# A nanobody against the Leyella lascolaii transposase

The nanobody covered a patch of the Leyella lascolaii transposase made of strands, two helical stretches and neighbouring loops, where hydrophobic side chains lay among several glutamates. All structures and binding outcomes described here were computed, and none was measured.

Target sequence: MQDMFHDQYRVSSTRVDWTDYECGIYFITICTAGKEHCFGEVEDDIEPRMVLSELGKHLEECWYDMPLHFTFVEPGPFVVMPNHMHGVVIMNDDNTATHDFTTQQSNVFGPQSRNLASVVRGLKVGVTKYARRHGIPFAWQPRYFEHIVRNQKDLNRITLYIERNVTVWAMKGEEYEESWMENVVLR

Starting nanobody: QVQLQESGGGLVQPGGSLRLSCAASGRTYIYQTAGWFRQAPGKGREFVASINLFSGRTDYTDSVKGRFTISRDNAKNTMYLQMNNLKPEDTATYYCARSRSVTLSSSEEDYQHWGQGTQVTVSS

Structure prediction before any mutation:
Amino acid sequence: MQDMFHDQYRVSSTRVDWTDYECGIYFITICTAGKEHCFGEVEDDIEPRMVLSELGKHLEECWYDMPLHFTFVEPGPFVVMPNHMHGVVIMNDDNTATHDFTTQQSNVFGPQSRNLASVVRGLKVGVTKYARRHGIPFAWQPRYFEHIVRNQKDLNRITLYIERNVTVWAMKGEEYEESWMENVVLR
Amino acid sequence: QVQLQESGGGLVQPGGSLRLSCAASGRTYIYQTAGWFRQAPGKGREFVASINLFSGRTDYTDSVKGRFTISRDNAKNTMYLQMNNLKPEDTATYYCARSRSVTLSSSEEDYQHWGQGTQVTVSS
């Protein structure tokens, strides 16, 4: 497969300065229980597009509202799929959380993993409360996938993966998308 | 909240050029998509171009390919539409729009924030 935008990605997508901030950038995937299509469906009429359900719209709202609840969080690349989401959570150094700054993640993937768990829990709760309030049957899987984004090359690959998620789902289906994710994050 | 403000519209002769700007303010993130749409009198709003603000990947409607170029300057939080070889059929109100998604889209339903529009008139 030829990547017609390969040179653009190498030039235009390298704006994160890894040397200026604590390295706390995480790629996450959170799935619905039983892989139920709670967030909408992919339609492929004129072009592949994700058509969000009301719950999917609320998940998107919760994603971009994260900094209102966690001032040290910046929302990165993000996509809502019918039965899961992918997102990059960027964790900046937050002096107001300094007394918790030394909380150590034992044998976890990064220095901010416990903060990430709190962020993910907040996101999950926000969606669950909305579903309950509106009578929407919904449950999350009990855990989530996380991967430390260690450098700009890794971020660029993950961002492209997120950008193409809807198109690849439409062309090759959900099972291929899962295998593809593993290849992107294992490199 | 995100506010978008277009500028650069005007009257131009056929074959001429204009450059539209869309300045964004408020809580903006580069991991999103932006685009331009246009609406001629008596017609629906149609897609013109989109750009992924992080990667720089672009998409264009067929009628403007080769004549229009969408670009962005993330340091200025501004997106641009360079319009060359303008034709009377390009006459419309041009709207900038911003999507929370990083996925390029030609569907106006995928864009949550919109400017008020700027008029482009191509007439001799």

At the start, the binder's CDR1 lay on the target strand running from E74 to P77. CDR2 met the helix carrying L155, T159 and E163, along with the loop around S12, while CDR3 reached E163, R49 and the helix carrying E60 and Y64. Each step was made on the best design so far and compared with it.

## The helices and the strand beside them

The first step, N52K in CDR2, sent computed binding far down. The asparagine had hydrogen-bonded to target E163 and packed against it. Lysine might seem a natural partner for glutamate, but the variant could not be placed reliably, suggesting that the site suited a short side chain.

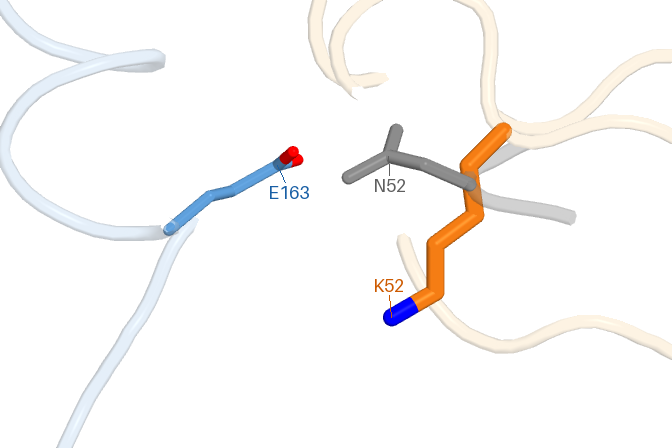
N52K beside target E163, with the old side chain gray, the new one orange and the target blue. These views use one predicted model apiece and draw its polar contacts as dashes; the discussion ignores those that don't recur across predictions.

Y29L with R100P also lowered computed binding sharply. Binder Y29 had rested on target E74 and P75, and binder R100 on E60 and Y64, with a backbone hydrogen bond to the latter. No dependable pose emerged. Losing the ring or constraining CDR3 with proline could each have been responsible.

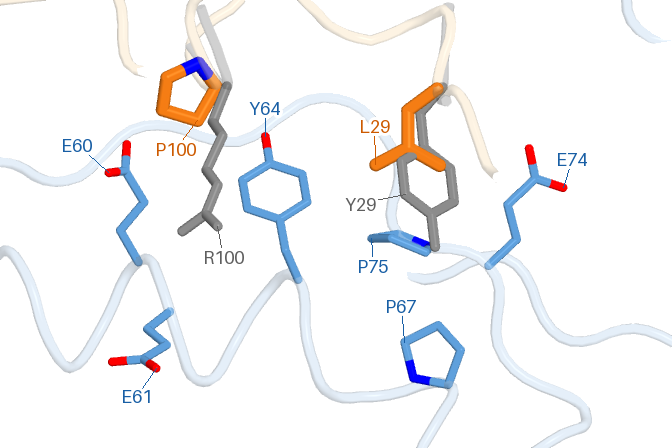
Y29L and R100P laid onto the earlier pose, with target E60, Y64, E74 and P75.

With G56V, computed binding fell steeply. This CDR2 glycine had only grazed target S12, yet the variant's placement became uncertain. The turn may have needed glycine's backbone freedom, or lacked room for a branched side chain.

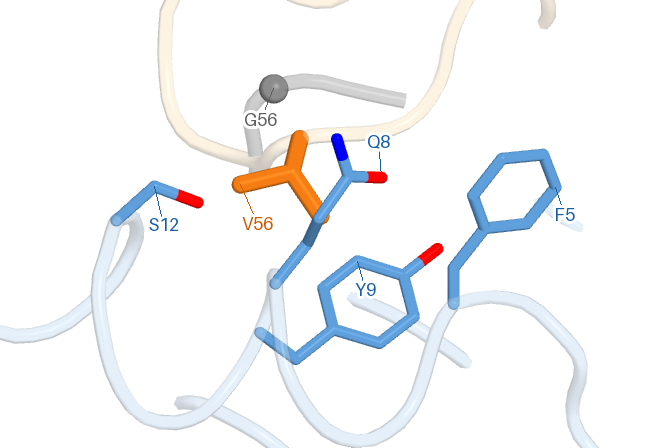
G56V laid onto the earlier pose, near target Y9 and S12.

Y31F in CDR1 raised computed binding and was carried forward. The ring still lay on target G76, P77 and I90 and now reached L155, so removing the hydroxyl probably suited this nonpolar patch. Binder L53 and F54 also gained backbone hydrogen bonds with target T14, although contacts with Y9, I162 and E47 were lost.

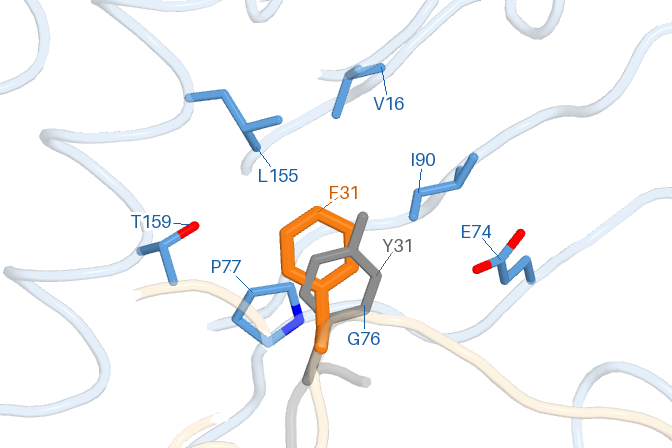
Y31F among target G76, P77, I90 and L155.

## Around target T14 and L155

F54R drove computed binding far down. The phenylalanine had bridged the target's loop and helix, touching S13, T14, L155, N156 and T159 while its backbone bonded to T14. Arginine gave no reliable pose, and a flexible, charged chain was presumably a poor replacement for that ring.

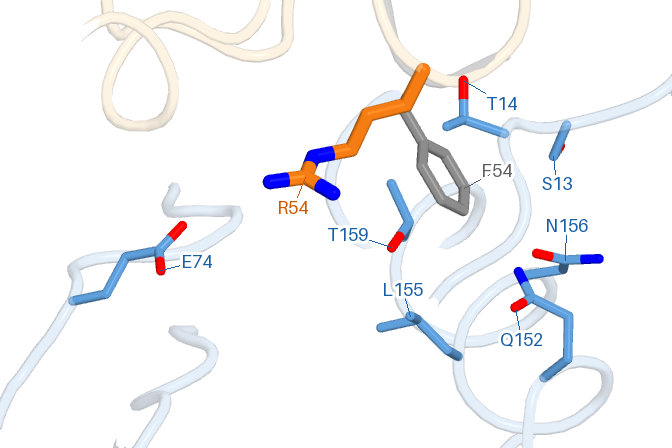
F54R laid onto the earlier pose, with target T14, L155, N156 and T159.

Next door, L53F left computed binding about level and was not kept. Both residues bonded to target T14 through the backbone, which may explain why the side chain mattered little.

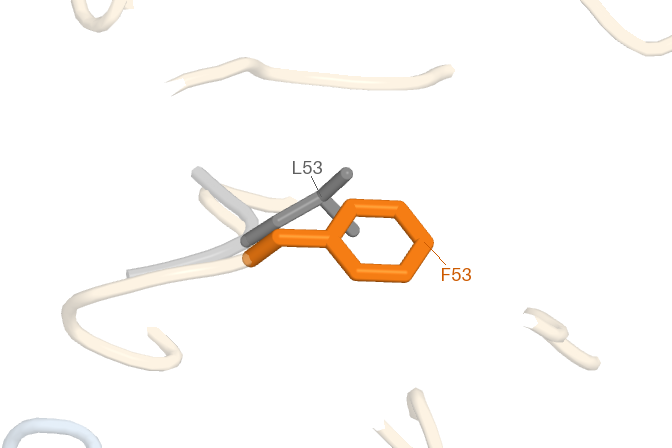
L53F, with no target residue close enough to be drawn.

F31M brought computed binding down. Methionine touched the same four target residues as phenylalanine and added a backbone hydrogen bond to E74, but the pose shifted, breaking the bonds from binder N52 to target E163 and from binder L53 to target T14. The rigid ring may have held the loops in better register.

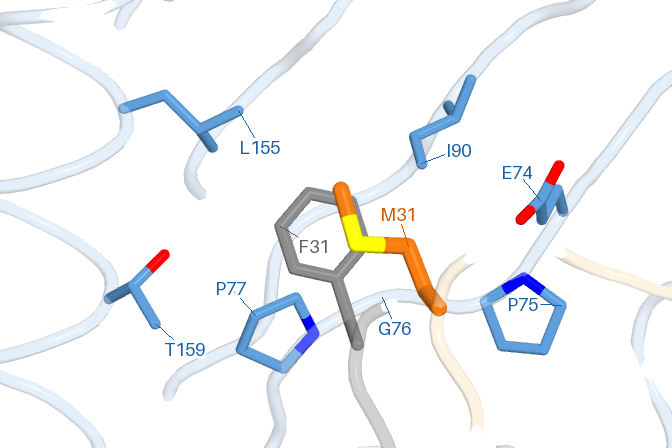
F31M with target E74, G76, P77, I90 and L155.

## CDR3 and the two helices

Computed binding held steady after L104V, and leucine stayed. It had only brushed target E163, and valine made no lasting contact, so little seemed to depend on this position.

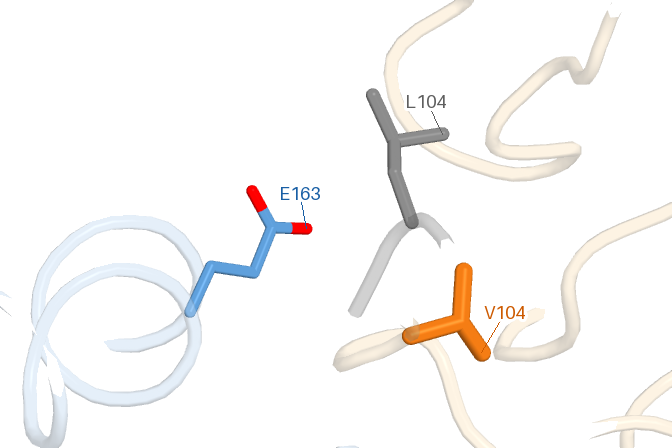
L104V near target E163.

Pairing R100N with T103K lowered computed binding. Binder N100 kept the contacts with target Y64 and touched E60, but gave up arginine's salt bridge to E61. Binder K103 reached target V166 and the backbone of P48, whereas threonine had merely skimmed E163. The new contacts brought no net benefit, and the cost could not be assigned to either substitution.

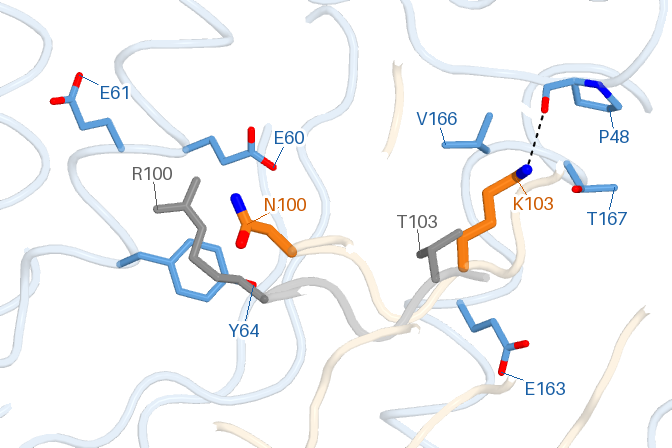
R100N and T103K with target P48, E60, E61, Y64 and V166.

After F54S with V102K, computed binding dropped a long way, and no trustworthy pose remained. Serine removed the ring between target T14 and the helix, while lysine put a charge where valine had packed against target P77 and E163. Either loss of nonpolar packing might have been enough.

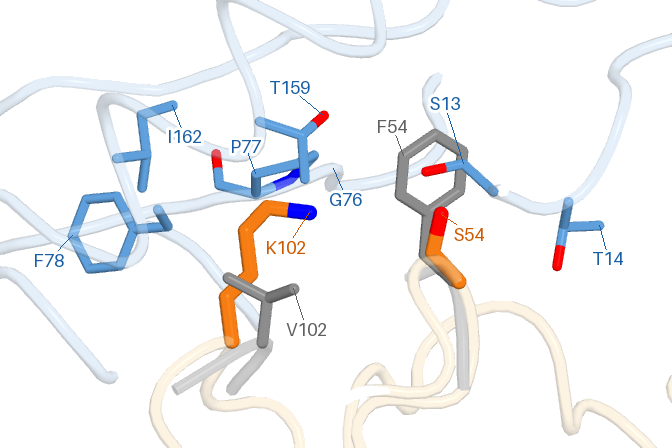
F54S and V102K laid onto the earlier pose, with target T14, P77, T159 and I162.

V102I with D110R moved computed binding up, and both joined F31 in the best design so far. Isoleucine lay against target T159 and E163, where valine had met P77 and E163. Binder D110 had no steady partner by then, whereas arginine formed a salt bridge with target E60. Both the charge reversal and the extra carbon were plausible contributors.

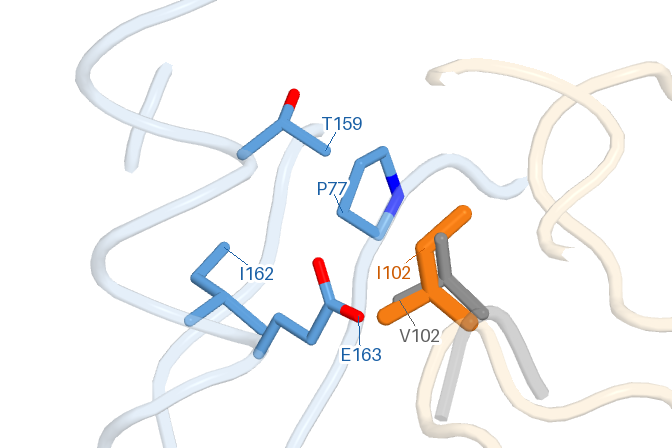
V102I with target P77, T159, I162 and E163.

## The CDR2 tip and the edge at target R49

S55A made no appreciable difference to computed binding and was set aside. Serine and alanine both sat loosely beside target S12 and S13, so the hydroxyl appeared dispensable.

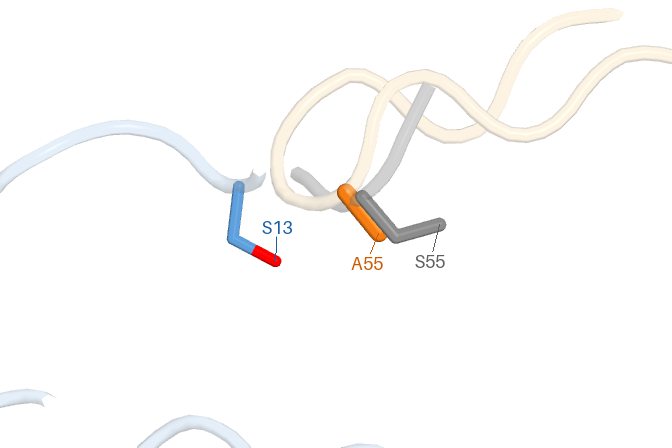
S55A beside target S13.

Computed binding went down with F54H. Histidine hydrogen-bonded to target N156 and still touched T159, but lost the packing against S13, T14 and L155 and the backbone bonds to T14. The new polar contact apparently could not repay what the larger, more hydrophobic ring had provided.

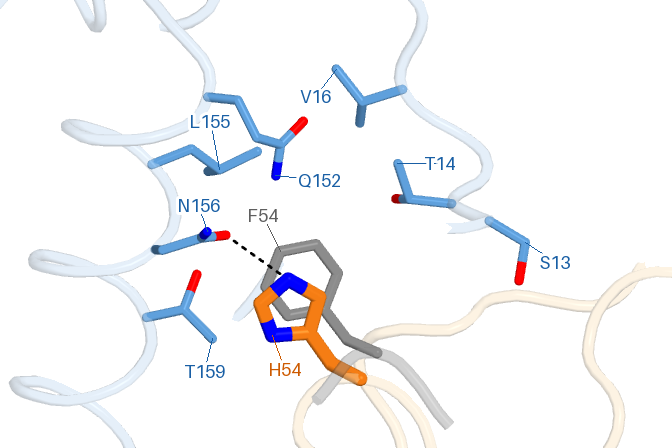
F54H with target T14, L155, N156 and T159.

F54Y with S107R lifted computed binding, and both were retained. Tyrosine preserved most of phenylalanine's packing and its backbone bonds to target T14, while adding hydrogen bonds to Q152 and N156. Binder R107 lay against target R49 despite their like charges, where serine had made no stable contact. The tyrosine offered the easier explanation, but it was not tested alone.

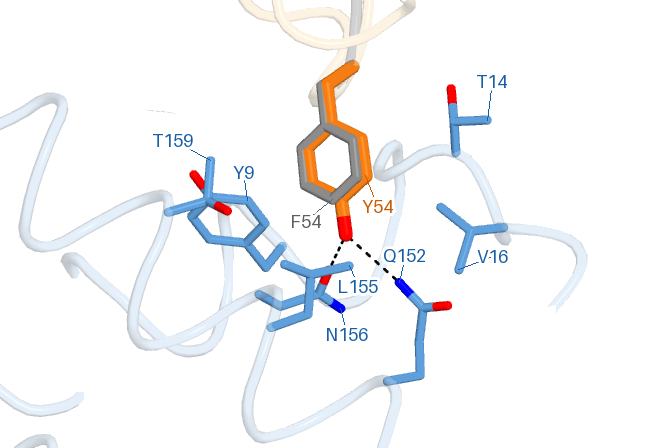
F54Y with target T14, Q152, L155, N156 and T159.

## From target Y64 across F78 to E163

With T33S and R100I together, computed binding rose, and the pair was carried forward. Binder position 33 had no steady target contact before or after. Isoleucine at 100 traded the salt bridge to target E61 and the backbone bond to Y64 for packing against E60, Y64 and F78, a plausible home for a hydrophobic side chain. The pose also shifted, bringing binder R27 onto target Y64 and loosening binder Y54 from T14 and L155, so the gain may have reflected the whole rearrangement.

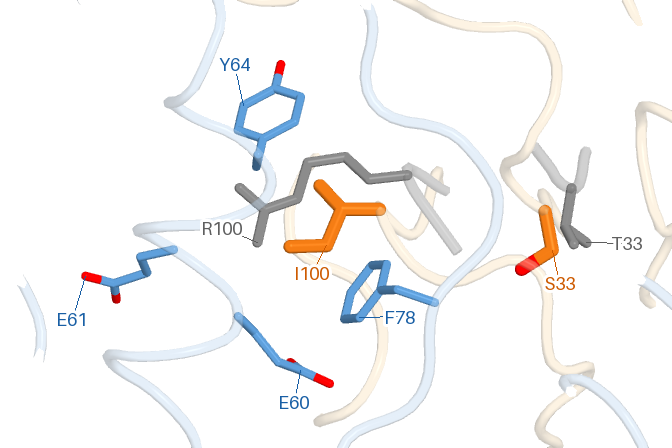
R100I and T33S with target E60, E61, Y64 and F78.

I102F with T103H took computed binding far down. Phenylalanine extended isoleucine's contact with target P77 to T159, I162 and E163. Histidine, replacing a threonine that scarcely met the target, bonded to the backbone of F78 and pressed against V79, I162 and E163. However, the pose moved and binder R27 lost its hold on target Y64, as though the added bulk had levered it away.

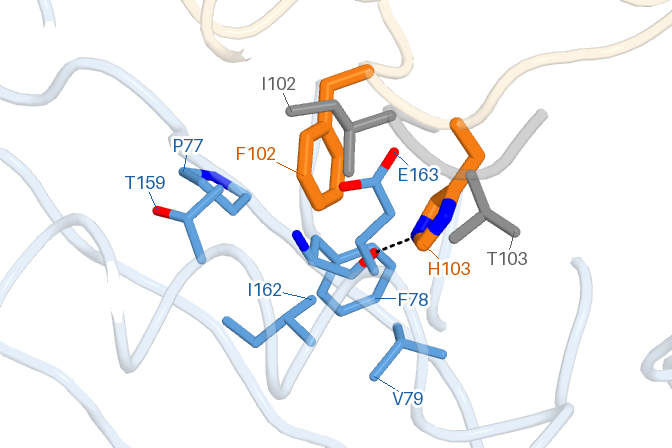
I102F and T103H with target P77, F78, V79, I162 and E163.

T103N alone also cut computed binding heavily. Where threonine had lightly touched target I162 and E163, asparagine bonded to the backbone of F78. Again the binder shifted and its R27 left target Y64, although bonds formed at T14. Since asparagine is small, bulk alone seemed an insufficient explanation, and the new bond may have favored a poorer seating.

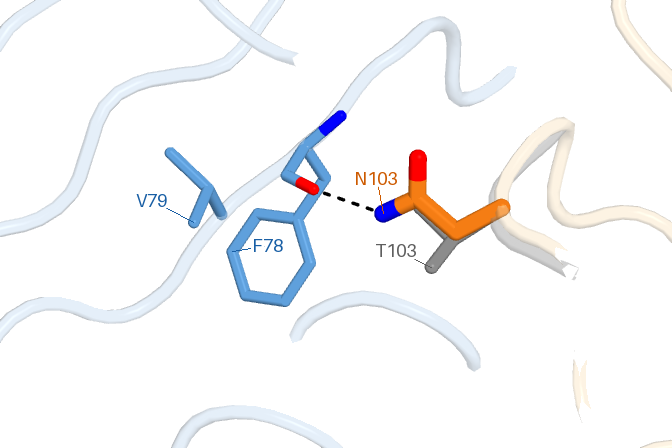
T103N with target F78 and V79, the old binder laid onto the new pose.

Combining N52W with R57V produced a large fall in computed binding. Binder N52 and R57 had both held target E163, through a hydrogen bond and a salt bridge respectively. Tryptophan instead lay on target Y9 and T159, and valine only just reached Y9. Depriving the carboxylate of both partners was a likely cost, and binder I100 also lost contact with target F78.

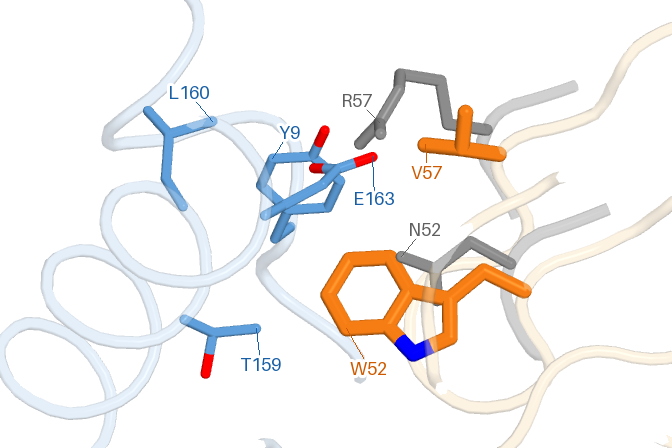
N52W and R57V with target Y9, T159, L160 and E163.

## The interface as a whole

The best design overall carried Y31F, T33S, F54Y, R100I, V102I, S107R and D110R. Its computed binding stood far above that of the start, and its interface was predicted with confidence.

Final nanobody: QVQLQESGGGLVQPGGSLRLSCAASGRTYIFQSAGWFRQAPGKGREFVASINLYSGRTDYTDSVKGRFTISRDNAKNTMYLQMNNLKPEDTATYYCARSISITLSSREERYQHWGQGTQVTVSS

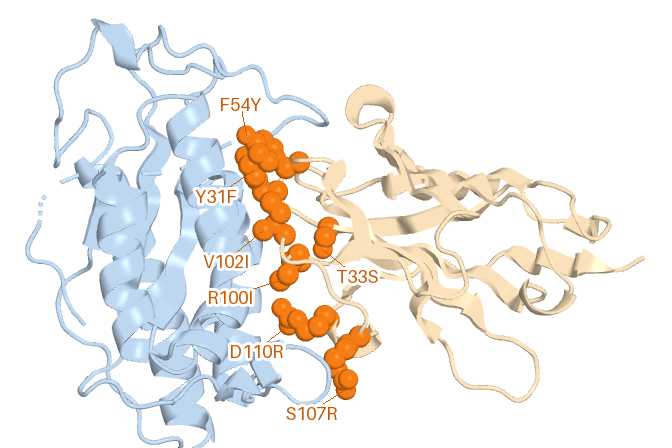
The final complex, with the target pale blue, the binder pale orange and side chains that differ from the start as orange spheres.

The predictions favored a binder with two well-placed rings: phenylalanine at 31 on target G76, P77 and I90, and phenylalanine or tyrosine at 54 beside target N156. They also favored keeping binder N52 and R57 as polar partners for target E163, glycine at 56, and binder R27 and Y29 against target Y64. In CDR3, the preferred design had isoleucine at 100 against target Y64 and F78, a medium aliphatic residue at 102 over P77, and a positive charge at 110 facing E60, although each of these substitutions arrived with a partner.

The predictions argued against methionine at binder position 31, arginine or histidine at 54, long or bulky residues at 52 and 102, and replacing T103, with some of that evidence coming from paired substitutions. Extra local contacts did not raise computed binding when they came at the expense of the hold on target E163 or Y64.